User: The target is an H-type lectin domain-containing protein from Sporofaciens musculi, possibly just one domain of it.

Target sequence: MKKQYVQSGRASTQNVNGYFREIQITFPKAYKTIPTVVASLISVQTDSITVRLGCSVRDISTTGCKVYAMDPEGNITSQGYMITWIAVGEIN

Starting minibinder, 68 residues: MLKKFKATYTVEFEYKGKKQTNETIIFTYGDENLEELIEMMVKLALADYGIGEDKYKLDIEIEELEEN

The two are predicted to dock like this:
Amino acid sequence: MKKQYVQSGRASTQNVNGYFREIQITFPKAYKTIPTVVASLISVQTDSITVRLGCSVRDISTTGCKVYAMDPEGNITSQGYMITWIAVGEIN
Amino acid sequence: MLKKFKATYTVEFEYKGKKQTNETIIFTYGDENLEELIEMMVKLALADYGIGEDKYKLDIEIEELEEN
Repeated sequence: MKKQYVQSGRASTQNVNGYFREIQITFPKAYKTIPTVVASLISVQTDSITVRLGCSVRDISTTGCKVYAMDPEGNITSQGYMITWIAVGEIN
Repeated sequence: MLKKFKATYTVEFEYKGKKQTNETIIFTYGDENLEELIEMMVKLALADYGIGEDKYKLDIEIEELEEN
């Protein structure tokens, strides 16, 4: 029997050697098994009518994951991006 | 079994007709509805800016990736 437990949060990418590309996420409550995680870099503060941004969720464990922000134009270097994340999985 | 997906989702805002296309890789062992998860994620992200679902359009494309 699967019990689906949803956790979500916000976090800003952190300065690593002058680049704000990554953030380690720690889930408030650990999962029983590795959860599914989705993350977003959606922003309303752009002058462009079309912006392509991405993020990569990596190193997913029962306790957390790491999110990398990806901007093909390289503009995520001097300040953080707000990440919205959702994790879903089985809890004890 | 672990499955790997590429999700591409485009948010078109009513304001100024702005569009943002995002790409992400999703790994899952379960059978979650990935479109619903992305819809909730976008809703949560935009709610922080005070933007309700009536102020944007969301297009989602999901492709399962094979391991190499």

Where does the binder sit?

Expert: Its second strand pairs with the target strand running from I49 to C55, while its helix covers a largely nonpolar target face including V38, I42 and I86. All structures and outcomes here are computed predictions, untested by experiment.

User: Binder helix residue L37 rests against target V38 and V88. What does L37F do?

Expert: It comes out far behind the start in the prediction. The ring touches target T36 and V88, the binder shifts, and its K19 loses backbone hydrogen bonds to target I49 and V51. Phenylalanine is probably too bulky here.

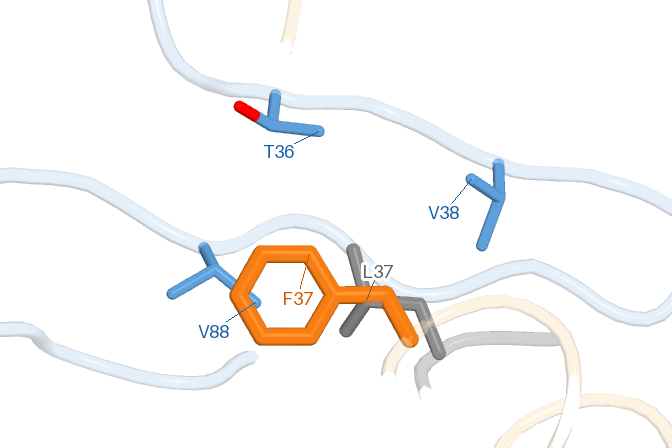
L37F, with the old side chain gray, the new one orange, and target T36, V38 and V88 blue. In every panel, a dashed line is a polar contact in that particular model; a bond that most other predictions lack is treated as absent in the text.

User: On the binder's pairing strand, T24 hydrogen-bonds to the backbone of target C55. What about T24N?

Expert: This mutant scores above the start and becomes the incumbent, the design that subsequent replacements build on. N24 lies against target L53 in a shifted pose. Binder L2 and Y15 gain contacts with target I34 and V44, respectively, while binder K19 loses its strand pairing. The benefit may come from this rearrangement as much as from asparagine itself.

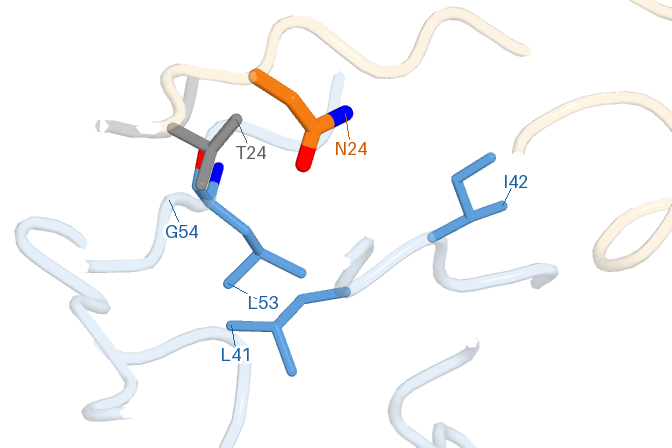
T24N near target L41, I42 and L53, with the old binder laid onto the new pose.

User: Binder F27 pairs through its backbone with target C55 and V57, and touches S56 and M70. How does F27L fare?

Expert: It is predicted to be neutral, so F27 stays. Leucine keeps all those contacts, suggesting that the ring is dispensable.

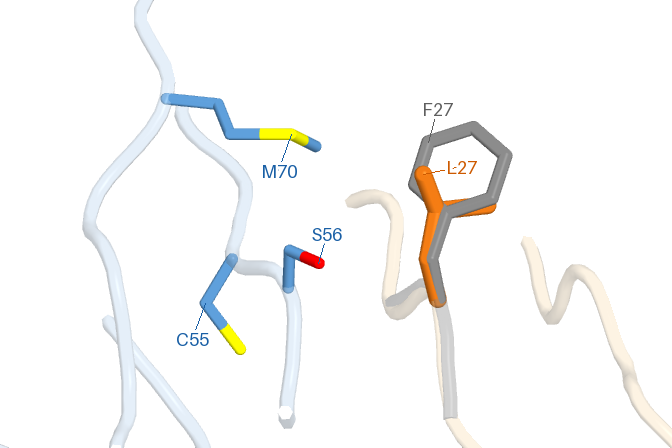
F27L beside target C55, S56 and M70.

User: And F27Y, at that same spot by target S56 and M70?

Expert: It scores about level with the incumbent and is not kept. The contacts again persist, plausibly because backbone pairing depends little on which of these side chains is present.

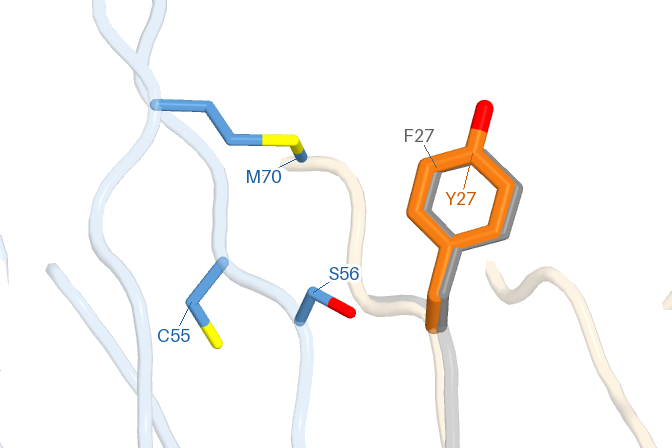
F27Y beside target C55, S56 and M70.

User: In the binder's first strand, T8 has no steady target contact and Y9 leans on target I42. What happens with T8N and Y9L together?

Expert: The pair is predicted to improve binding and is carried forward. N8 makes no stable contact either, and L9 only grazes I42. Binder N22 now meets target V51, binder N24 hydrogen-bonds to the backbone of target L41, and the helix trades some contacts. A smaller residue at position 9 may let its neighbours settle differently, but neither replacement can be credited alone.

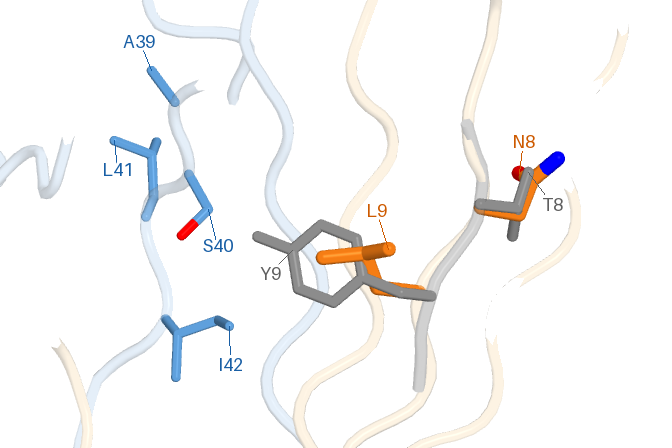
T8N and Y9L with target A39, S40, L41 and I42.

User: Binder strand residue Q20 touches target V44 and Q45, hydrogen-bonding to the latter's backbone. What does Q20Y give?

Expert: The prediction hardly changes, and Q20 remains. Tyrosine keeps only the V44 contact, so the hydrogen bond seems replaceable.

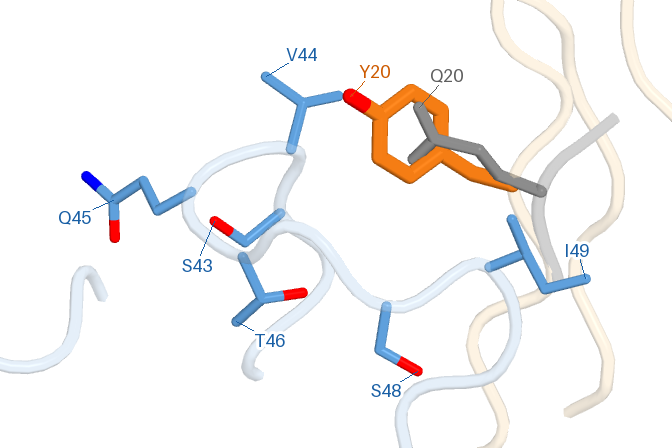
Q20Y beside the target loop containing V44, Q45 and T46.

User: L2, near the binder's amino terminus, contacts target I34. What about L2Y?

Expert: This mutant comes out roughly even and is set aside. Tyrosine retains I34 and adds a hydrogen bond to the backbone of target P35, which may merely replace one with water.

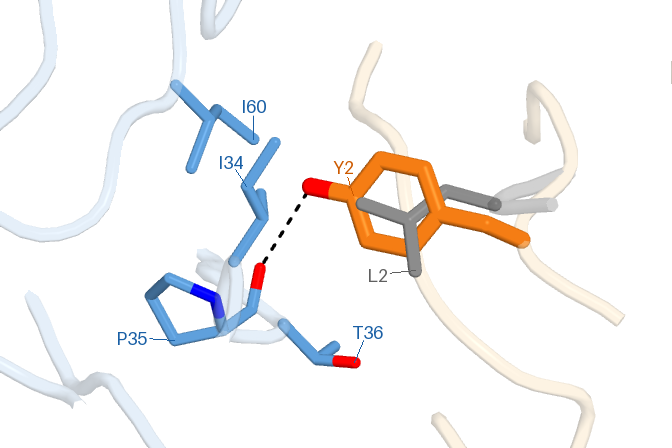
L2Y with target I34, P35, T36 and I60.

User: F13, in the binder's first strand, sits against target V44. How does F13L compare?

Expert: It is predicted to be neutral, leaving F13 in place. Leucine only brushes target S43 and V44, but binder A45 gains contact with target I42, and binder I51 with V44, perhaps compensating.

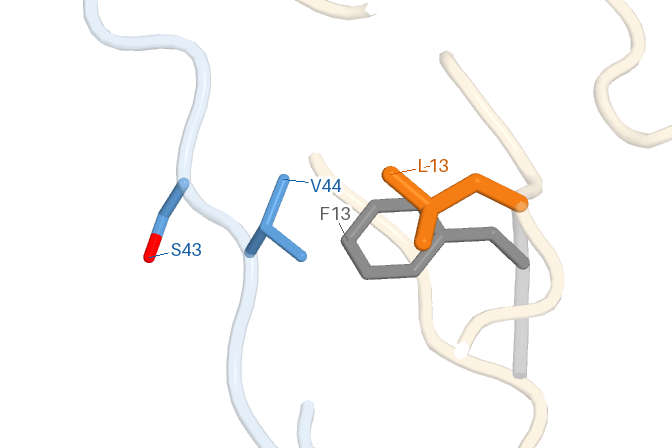
F13L beside target S43 and V44.

User: Binder helix residue I38 touches target V38. What follows from I38R?

Expert: It scores far below the incumbent. The binder can no longer be placed reliably, so there are no new contacts to interpret. A long, charged side chain probably suits this nonpolar patch poorly.

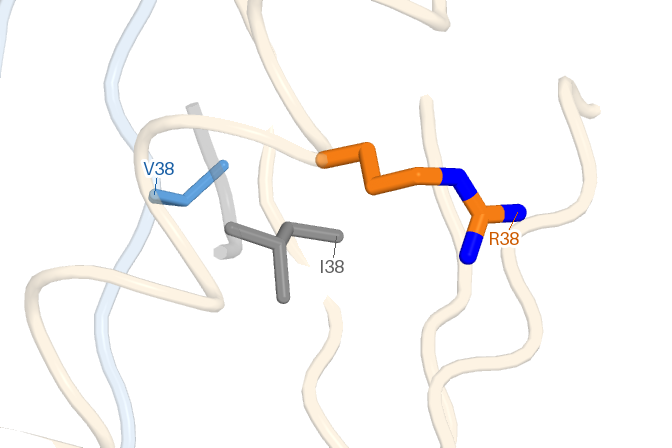
I38R near target V38, with the mutant laid onto the earlier design's pose.

User: K18, early in the binder's pairing strand, lightly contacts target T46 and D47. What about K18D?

Expert: This replacement is predicted to impair binding severely and is dropped. No dependable placement emerges. Repulsion between the new aspartate and target D47 is plausible, though the faint original contacts do not explain so large an effect.

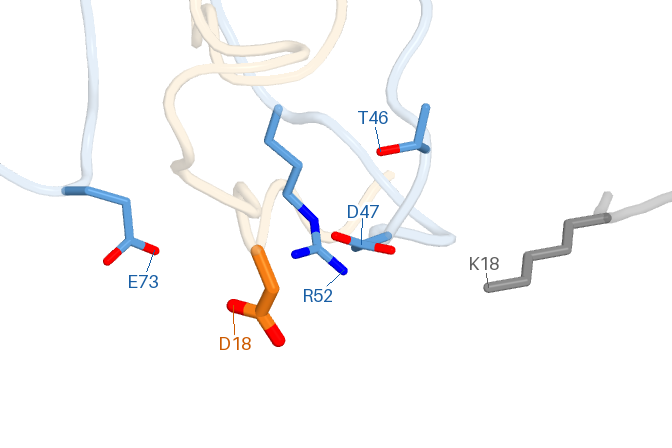
K18D near target T46, D47, R52 and E73, with the mutant superimposed on the earlier pose.

User: On the binder's helix, M40 touches target I86 and D48 forms a salt bridge with target R10. What do M40F and D48N do together?

Expert: They score about the same as the incumbent, and neither is kept. F40 still covers I86, while N48 hydrogen-bonds to R10. Each may preserve enough of the old interaction, although opposing effects could also cancel.

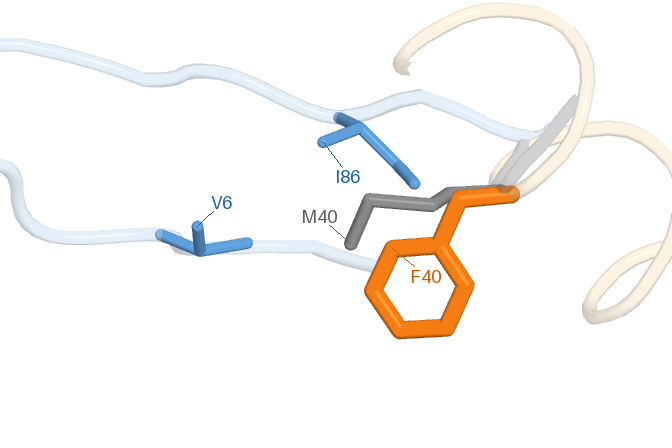
M40F beside target V6 and I86.

User: Binder F27 still touches target S56 and M70. What does F27L do with N8 and L9 present?

Expert: Again it is predicted to be neutral, and F27 stays. Leucine preserves those contacts and the backbone pairing, which appears to matter more than the ring.

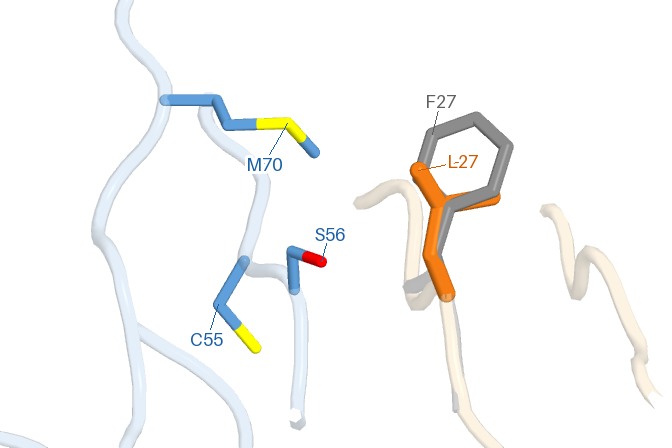
F27L with target C55, S56 and M70.

User: Next door, binder I26 lies against target A39 and C55. How does I26V do?

Expert: It comes out level in the prediction and is not adopted. Valine reaches both residues, so isoleucine's extra carbon seems to add little.

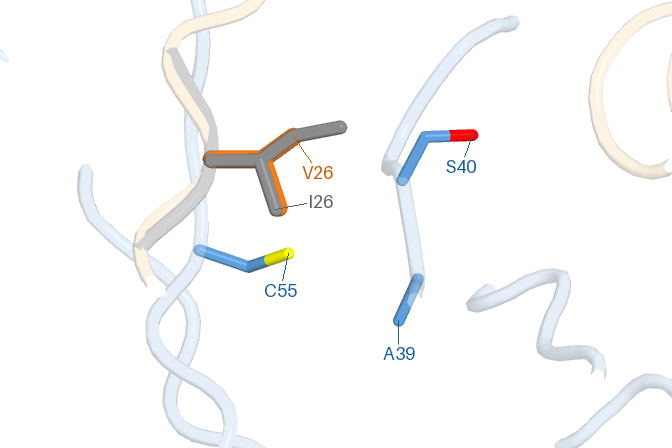
I26V beside target A39, S40 and C55.

User: And I26N, putting a polar group at that contact with target A39 and C55?

Expert: It too is predicted to be neutral, so I26 remains. Asparagine touches target S40 and C55 and hydrogen-bonds to the C55 backbone, while binder N24 gains a hydrogen bond to S40. Nearby polar partners may let this position accept either chemistry.

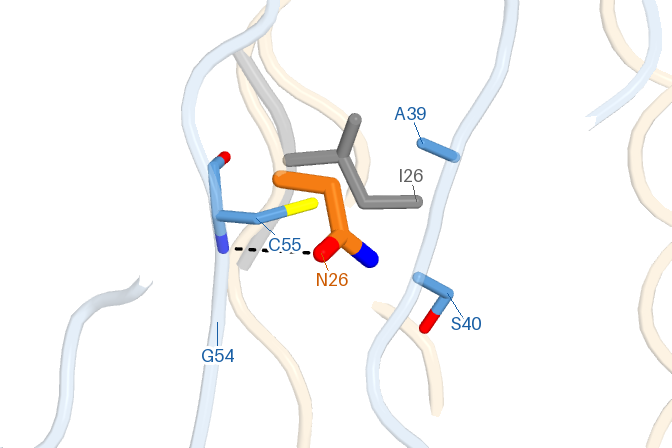
I26N with target A39, S40, G54 and C55.

User: Binder loop residue I51 just grazes target V44. What does I51D do?

Expert: It is predicted to be strongly deleterious and is discarded. D51 finds no lasting target contact. Binder F13 and Y15 both lose V44, and binder Q20 loses its hydrogen bond to target Q45, though contacts form elsewhere. The charge may disrupt the nonpolar cluster around V44.

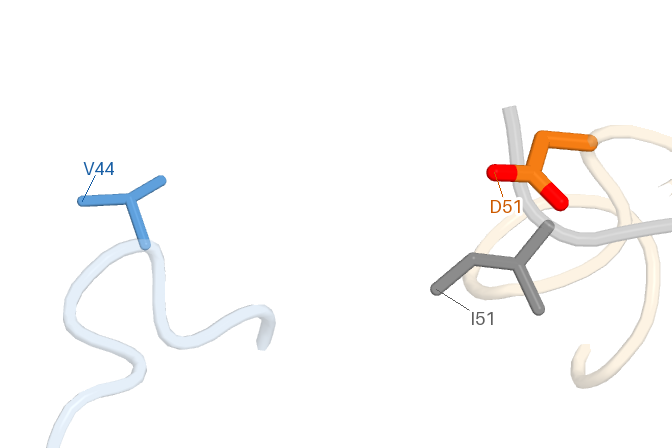
I51D near target V44.

User: Binder N24 now touches target L41 and hydrogen-bonds to its backbone. What about N24V?

Expert: It comes out ahead in the prediction and becomes the incumbent. V24 rests on target L53. Binder L44 and A45 regain target I86 and I42, respectively, while a few strand contacts disappear. Valine favors strands and is shaped like the original threonine without its hydroxyl, so it may suit these nonpolar surroundings better than either polar predecessor.

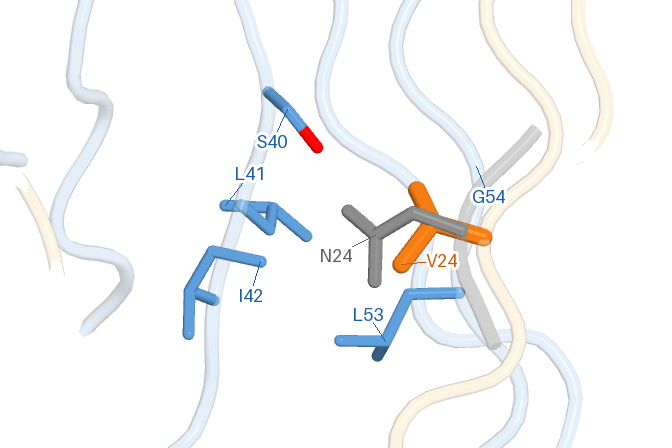
N24V among target S40, L41, I42 and L53.

User: Which design is best overall?

Expert: The one carrying T8N, Y9L and T24V, the valine having arrived by way of asparagine. It scores far above the start, and its interface is confidently predicted.

Final sequence: MLKKFKANLTVEFEYKGKKQTNEVIIFTYGDENLEELIEMMVKLALADYGIGEDKYKLDIEIEELEEN

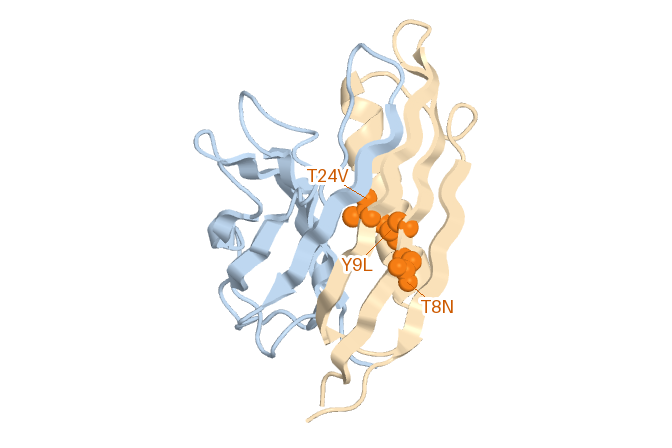
The final complex, with the target pale blue, the binder pale orange, and the side chains changed by T8N, Y9L and T24V as orange spheres.

User: What does this target want from a binder?

Expert: The predictions favor a paired strand backed by a nonpolar helix face. Binder T21, E23, I25 and F27 make backbone hydrogen bonds along target I49 to V57, and E23 adds a salt bridge to target R52. Valine is the best residue tried at binder position 24. Position 26 accepts isoleucine, valine or asparagine, and position 27 accepts leucine or either aromatic tried. In the binder's first strand, N8 and L9 are favored as a pair.

On the helix, nonpolar binder L37, I38, M40, M41, L44, A45 and L46 cover target V38, I42, T84, I86 and V88, while binder D48 meets target R10. Binder F13, Y15 and Y49 surround target V44, with leucine tolerated at position 13.

The predictions disfavor a bulky ring at binder position 37, arginine at 38, and aspartate at 18 or 51. They favor keeping K18 and I51 over aspartate even though both make only light target contact, so a lightly touching residue should not be assumed free to change.